Substitutions in a nanobody against a DUF5615 domain-containing protein

The target is a DUF5615 domain-containing protein from the PVC group of bacteria, and the chain used here may be a single domain of it.

Target sequence: MKKVLIDECLPRRLIRDLHHYHVSTVPQRGWAGKKDSELLELASAEFDVFVTLDSNLAFQQNVSLLSLGIVVMHVKSSRYESLQPLIPSLVSTIENSVPGTVSDIG

The site is mostly helical. One side presents the charged residues R13, R16 and D17, followed by a loop of L18, H19, H20 and Y21. The other side mixes polar and nonpolar residues: Y80, Q84, I87, P88, S89, V91, S92 and E95.

The binder is a nanobody (VHH) with this starting sequence: QVQLQESGGGLVQAGGSLRLSCAASGRISSINWMGWYRQAPGKERELVATIYSNGVTVYADSVRGRFTIARDNAKNTVYLQMNSLNPEDTAVYYCNANIVSGDDDDWNEYWGQGTQVTVSS

Here is the predicted structure of the unmutated complex.
């Protein structure tokens, strides 16, 4: 079972759509407000996939050295209604995720 | 309102196969996902398989490679093909879905009443 971390800007409502995975949020882990490099290091130690809206994080970090796959969702807002159409793509991307890669959906 | 109706359960010997069906009926605007849970006596309900609106499927590790979930979009029906059954697969199988009904503006979860699957050794 893949372990999935969702970034703090994403709604908890997503967890129910991802019910095949062990899902945590950045706030649930007490990692809210951490610097990007520190967050990714903590996430790599425990999770398989990190889901975010922040394309700059993936662009500015050396992800290829991580044991973590990163999924960047491209939406106009972080509200669930904007994310819902991408849920099927998100699930297929998590299933096919590869450590040290960045996948873009949206 | 929206209802889920399972069928296809029964008694089968170990190594055998069985196909479950779940039909969604009522005023349905859209379906986010449909899937199956199961509950054996004295155990917690466990997730089995899910199919998403784009056809993506996900399986529990315990059934991967033996069970196949598929959908008939025209009938709002999902199927669970269960092969290489063993006694540990004995459970009540529940259909579960996340659906927007014609009366709601938000997603709701729906459950069927369950169908018994018994695998004899």
């Amino acid at each position: 079972m893949k372990k999935v971390l969702i970034d703090e800007c994403l709604p908890r409502r997503l967890i129910r759509d991802l019910h095949h995975y062990h899902v945590s949020t950045v706030p649930q882990r007490g990692w809210a407000g951490k610097k990007d490099s520190e967050l990714l290091e903590l996430a790599s130690a425990e999770f398989d996939v990190f889901v975010t809206l922040d394309s700059n994080l993936a662009f500015q970090q050396n992800v290829s050295l991580l044991s973590l796959g990163i999924v960047v969702m491209h939406v106009k807002s972080s509200r669930y209604e904007s994310l819902q159409p991408l849920i099927p793509s998100l699930v297929s991307t998590i299933e096919n995720s590869v450590p040290g890669t960045v996948s873009d959906i949206g | 309102q929206v209802q889920l109706q399972e069928s296809g359960g029964g008694l089968v010997q170990a190594g055998g196969s069985l196909r479950l069906s779940c039909a969604a009926s009522g005023r349905i605007s859209s379906i986010n996902w449909m899937g199956w849970y199961r509950q054996a006596p004295g155990k917690e309900r466990e997730l089995v398989a899910t199919i998403y609106s784009n056809g993506v499927t996900v399986y529990a590790d315990s059934v991967r490679g033996r069970f196949t979930i598929a959908r008939d979009n025209a009938k709002n029906t999902v199927y669970l093909q269960m092969n290489s059954l063993n006694p540990e697969d004995t459970a009540v199988y529940y259909c579960n879905a996340n659906i927007v009904s014609g009366d709601d503006d938000d997603w709701n979860e729906y459950w069927g009443q369950g169908t018994q699957v018994t695998v004899s050794s």

Numbering is sequential along each chain and follows no antibody scheme. All structures are predicted, and every outcome rests on a computed interface score rather than a measurement. Each trial modifies the current lead, which at first is the starting design.

Trial 1 makes N54->W in CDR2 and ranks far worse. The binder's asparagine rests against target P88 and hydrogen-bonds to its backbone. With tryptophan, the nanobody cannot be placed reliably on the target. A large indole probably cannot reproduce the close approach of a small amide to the helix backbone.

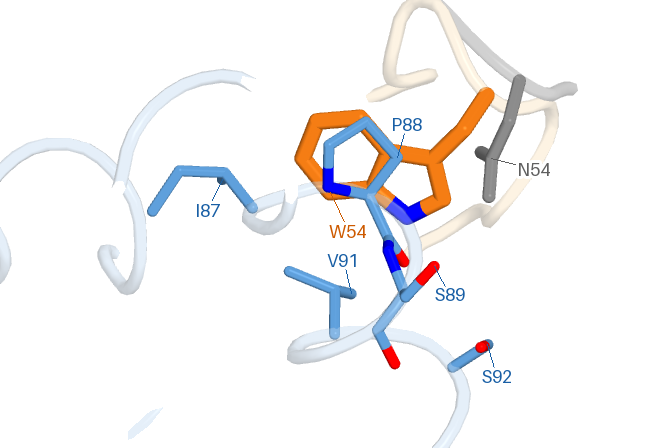
N54->W overlaid on the earlier pose near target I87, P88 and S92, with the old side chain gray, the new one orange and target residues blue. Here and below, any dashes link polar atoms that lie close in one sampled model; some don't hold up in repeat predictions, and the text doesn't count them.

Trial 2 tests Y52->I + Y59->Q, both in CDR2, and the modelled interaction gets much weaker. Binder Y52 spans the site, hydrogen-bonding to the backbone of target D17 while its ring lies against I87, P88 and V91. Binder Y59 only grazes target H20. The variant has no dependable pose. Losing Y52 is the likelier cause, although the pair does not separate the effects.

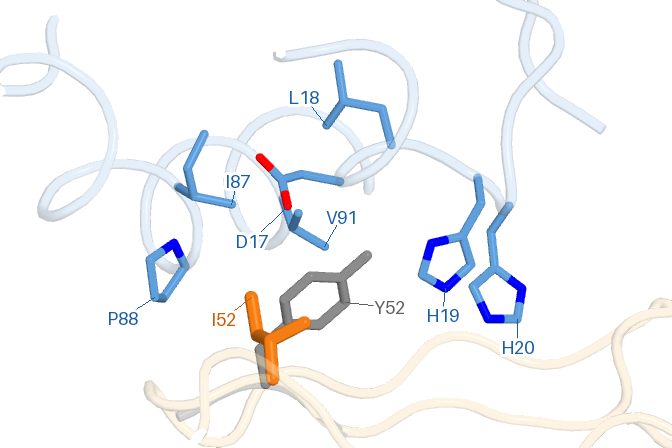
Y52->I overlaid on the earlier pose, with target D17, I87, P88 and V91.

Trial 3, W107->D in CDR3, is inferior by the score. The tryptophan lies against target Y80 and Q84, whereas the aspartate forms a salt bridge with target R13. Hydrogen bonds from binder N32 to target D17 and from binder Y37 to target R16 also disappear. The new charge pair apparently does not repay these losses.

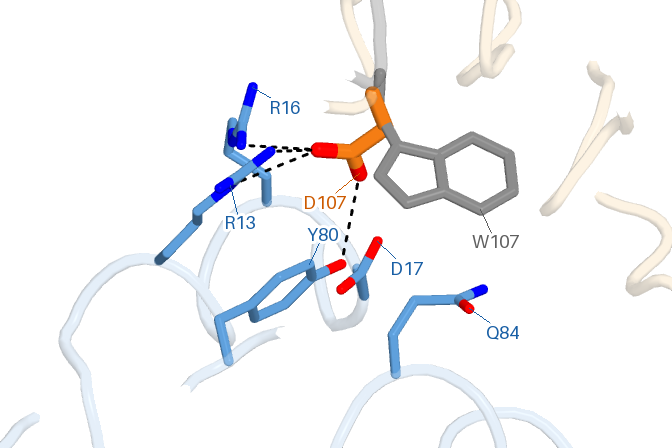
W107->D with target R13, R16, D17, Y80 and Q84.

Trial 4 combines T50->E + E109->D and ranks far worse. In CDR2, T50 hydrogen-bonds to target H19 and H20, and in CDR3, E109 lies along target R16 in a salt bridge. No trustworthy arrangement emerges for the variant. Glutamate may be too long beside the histidines, and aspartate may be too short to reach the arginine well, but either could be responsible.

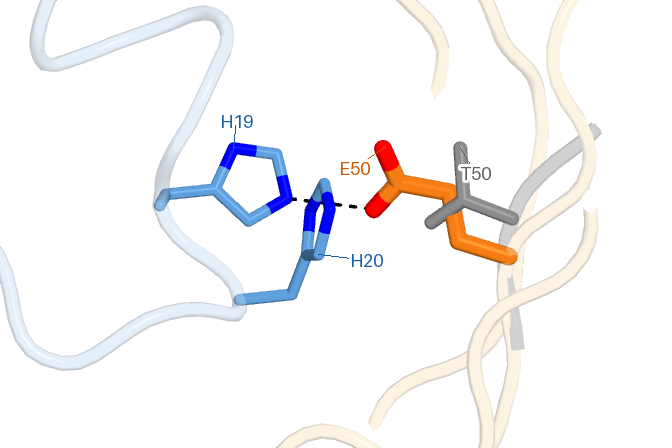
T50->E beside target H19 and H20.

With W33->L + V58->T in trial 5, the modelled interaction becomes much weaker. W33 in CDR1 hydrogen-bonds to target D17 and covers H19. V58 in CDR2 touches target H20 and E95 and has a backbone hydrogen bond to H20. The variant's placement is uncertain, so chemistry is the only guide: leucine lacks the indole's donor, and threonine puts a hydroxyl where a methyl group was.

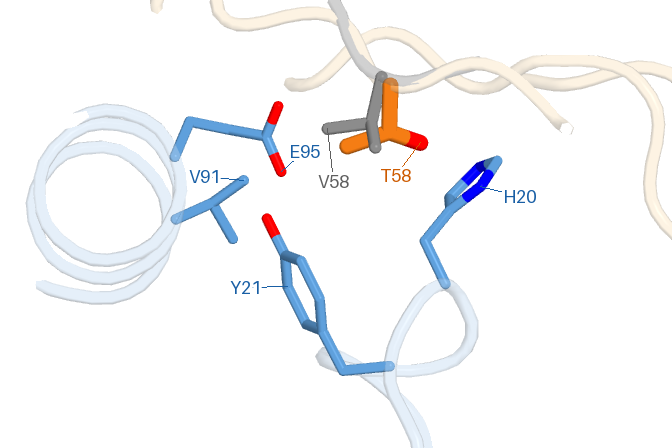
V58->T overlaid on the earlier pose, with target H20, Y21, V91 and E95.

Trial 6 makes the single substitution Y52->F, which is far inferior by the score. Phenylalanine retains the ring that meets target I87, P88 and V91, yet the prediction no longer settles on a pose. Only the hydroxyl has been removed, which suggests that its hydrogen bond to the target's D17 backbone is an important anchor.

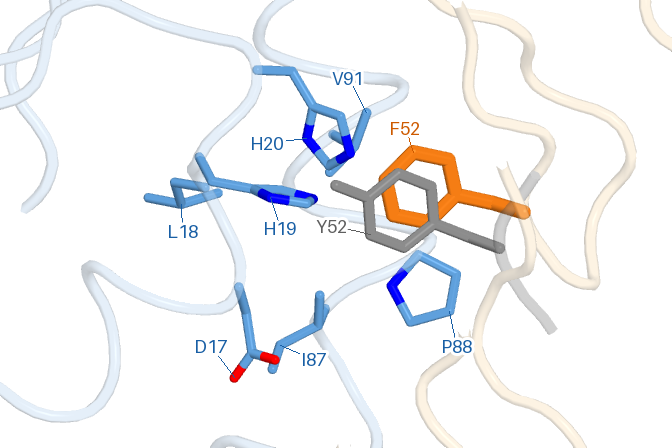
Y52->F among target D17, H19, I87, P88 and V91.

Trial 7 introduces Y52->E + S53->D in CDR2, and the design ranks far worse. The tyrosine that bridges the site is gone, along with a serine that only brushes target P88, and the complex is not modelled with confidence. Carboxylates are costly to strip of water, so they probably suit the target's nonpolar I87, P88 and V91 poorly.

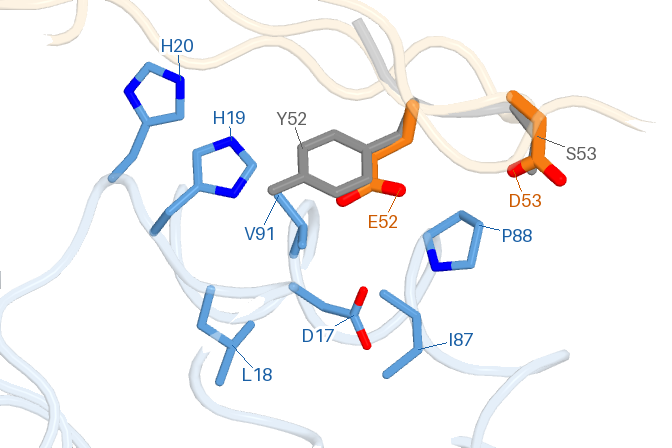
Y52->E + S53->D overlaid on the earlier pose, with target D17, I87, P88 and V91.

In trial 8, W33->M + N54->I makes the modelled interaction much weaker. The original binder residues hydrogen-bond to target D17 and the P88 backbone, respectively, and neither new side chain has a donor to do the same. That may explain why no reliable pose is found, though the share of each substitution is unknown.

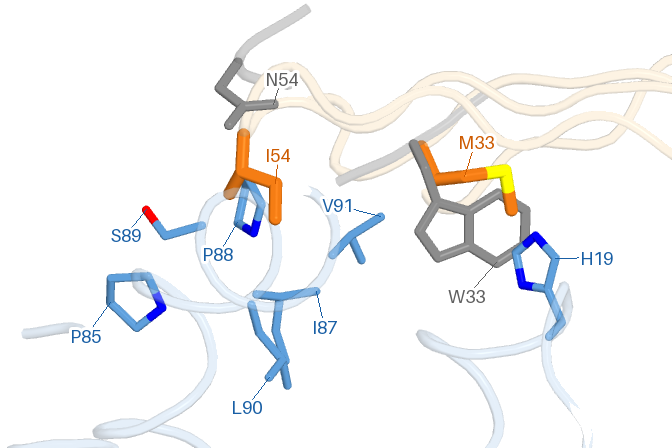
W33->M + N54->I overlaid on the earlier pose, with target H19, I87, P88 and V91.

Trial 9, V56->E in CDR2, ranks far worse. The valine sits against target S92, while the glutamate variant has no well-defined placement. A plausible reason is that a longer, negative side chain fits poorly here and is repelled by nearby target E95. The starting design remains the current lead.

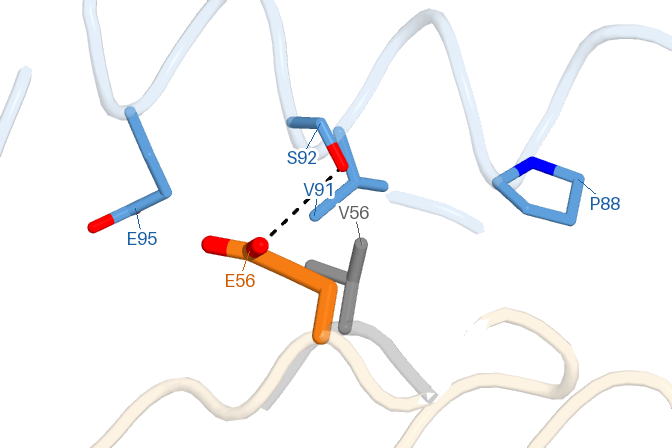
V56->E near target P88, V91, S92 and E95.

Trial 10 tests N32->H in CDR1 and is inferior by the score. The asparagine hydrogen-bonds to target D17 and Q84, but the histidine merely leans on Q84. It seems to give up the polar contacts without finding enough new surface in return.

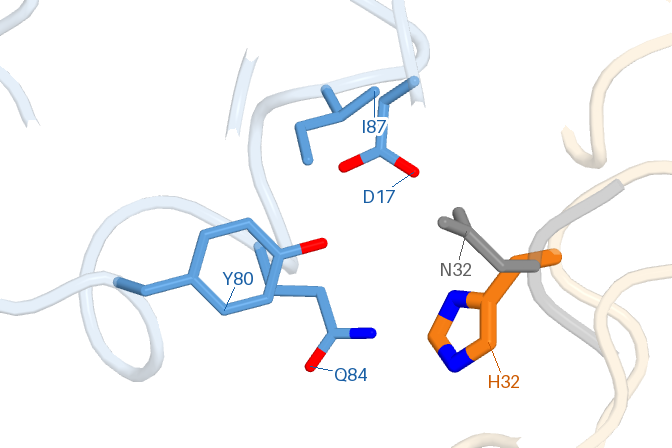
N32->H with target D17, Y80, Q84 and I87.

Trial 11 combines N32->L + N98->K and ranks better. Binder position 32 trades its hydrogen bonds for nonpolar contact with target P88. In CDR3, N98 hardly reaches target D17, whereas the longer, positive K98 lies against it, forms a salt bridge with it and hydrogen-bonds to target Y80. Binder N54 also gains a hydrogen bond to target S92. Lysine may take over the pairing with D17 while leucine engages the nonpolar helix face, but this trial cannot divide the credit. The variant becomes the current lead.

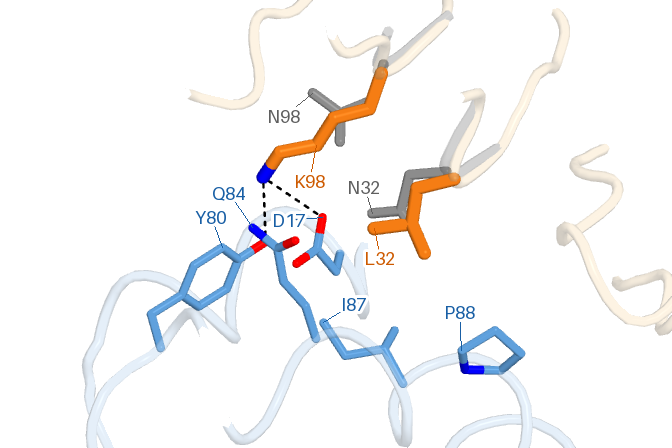
N32->L + N98->K with target D17, Y80, Q84, I87 and P88.

Trial 12 makes V58->Q + W107->F, and the modelled interaction gets weaker. Binder Q58 still touches target H20 and adds hydrogen bonds to Y21 and E95, but loses the backbone bond to H20. Binder F107 keeps contact with target Q84, drops the hydrogen bond that W107 makes to it in the current lead, and gains a backbone bond to R13. Meanwhile binder T50 loses its hydrogen bond to target H19, now simply resting against it, as well as its backbone bond and packing with H20. Disturbance along the histidine loop may outweigh the new bonds. Neither substitution is kept.

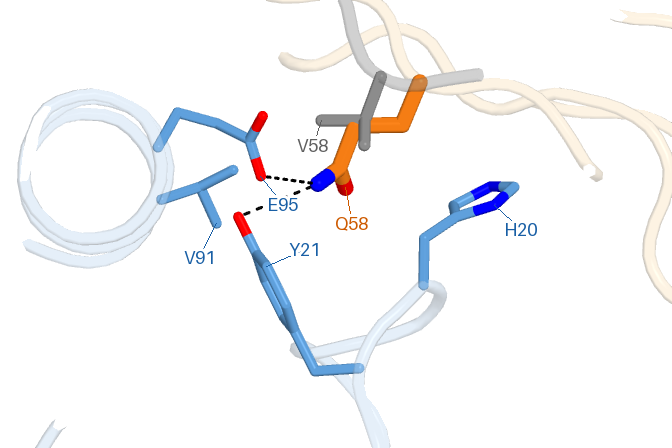
V58->Q with target H20, Y21, V91 and E95.

Trial 13, T50->N + D106->R, is far inferior by the score. Where binder T50 bonds to both target histidines, N50 only skims H19. In CDR3, D106 pairs with target R13, while R106 carries the same charge as that partner and finds no stable contact. Binder Y37 gains a hydrogen bond and packing with target H19, but binder Y52 leaves P88 and binder V58 loses its backbone bond to H20. Both substitutions plausibly contribute, and both are dropped.

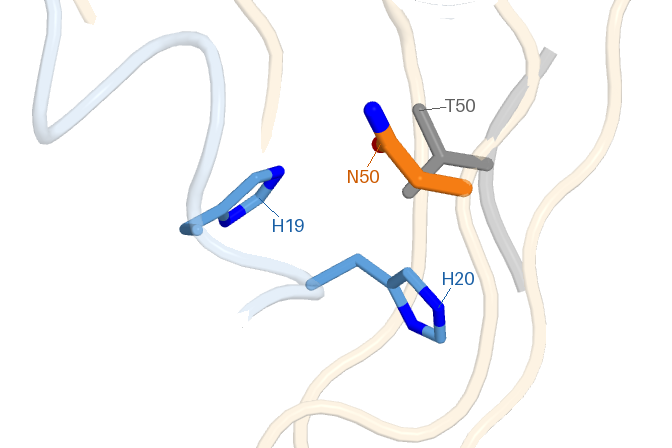
T50->N beside target H19 and H20.

In trial 14, W107->P makes the modelled interaction stronger. The proline loses the tryptophan's hydrogen bond to target Q84, stays in contact with that residue and gains a backbone hydrogen bond to target R13. Proline restricts the backbone and may hold CDR3 in a suitable shape. F107 shows the same contacts in trial 12, so the different outcome could reflect either this rigidity or the accompanying V58->Q there. P107 joins L32 and K98 in the current lead.

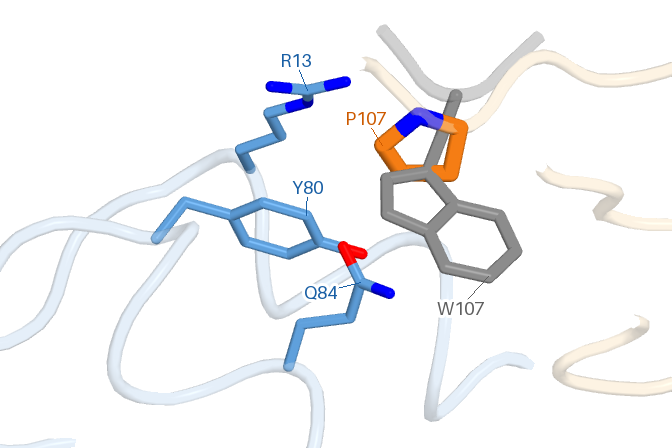
W107->P with target R13, Y80 and Q84.

Trial 15 makes L32->N, restoring the starting residue, and ranks far worse. In the current lead, the leucine lies against target I87 and P88. The asparagine only contacts Q84 and does not recover its original hydrogen bonds, while binder V56 loses contact with target V91. This isolates the value of leucine when K98 and P107 are present. With the lysine already paired to target D17, nonpolar contact appears to be the more useful role for position 32, and L32 stays.

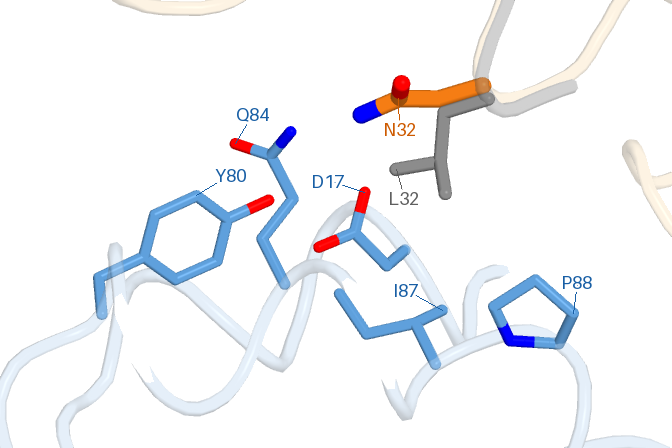
L32->N with target D17, Y80, Q84, I87 and P88.

Trial 16 tests T57->A + V58->L in CDR2 and is superior by the score. Binder position 57 has no persistent target contact before or after. L58 keeps the valine's contacts with target H20 and E95 and extends to Y21 and V91, although the backbone hydrogen bond to H20 is lost and binder V56 no longer touches V91. The broader nonpolar coverage is the likely benefit, but an indirect effect of alanine cannot be excluded. Both substitutions are carried forward.

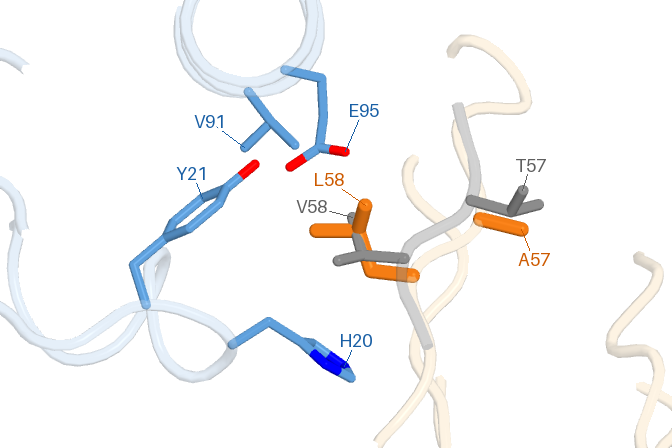
T57->A + V58->L with target H20, Y21, V91 and E95.

The best design overall is the one from trial 16, carrying N32->L + T57->A + V58->L + N98->K + W107->P. It ranks far better than the start, and its interface is predicted with confidence.

Final sequence: QVQLQESGGGLVQAGGSLRLSCAASGRISSILWMGWYRQAPGKERELVATIYSNGVALYADSVRGRFTIARDNAKNTVYLQMNSLNPEDTAVYYCNAKIVSGDDDDPNEYWGQGTQVTVSS

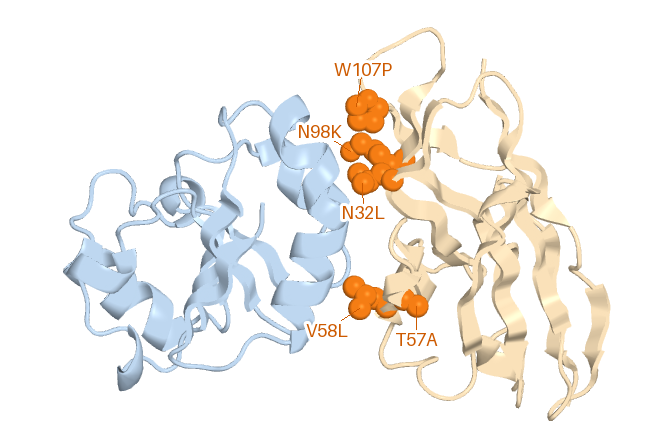
The whole final complex, with the target pale blue, the binder pale orange and side chains that differ from the start as orange spheres.

Against this target, the predictions favor a binder with a precise hydrogen-bonding core. Position 52 needs tyrosine, whose ring meets target I87, P88 and V91 and whose hydroxyl appears to anchor the D17 backbone. Binder N54 suits the target's P88 backbone, W33 suits D17 and H19, and T50 suits H19 and H20, although the evidence for W33 and T50 comes only from paired substitutions. Framework residues Y37 and L47 support this core at target R16 and the histidines.

Around the core, the predictions favor moderately sized nonpolar side chains: binder L32 on target I87 and P88, V56 on S92, L58 across H20, Y21, V91 and E95, and P107 beside Y80 and Q84. The best design also matches charges through CDR3, pairing binder K98 with target D17, D106 with R13 and E109 with R16. None of these charged positions is tested alone, and K98 also sits near the like charge of target R13.

The substitutions to avoid, by these predictions, are even a conservative phenylalanine at binder position 52, tryptophan at 54, an acidic residue at 56 or 107, and asparagine at 32 once K98 and P107 are present. Histidine at 32 also fares poorly in the starting design. A new salt bridge or hydrogen bond is not expected to help if it costs the existing contacts with target D17 and the histidine loop.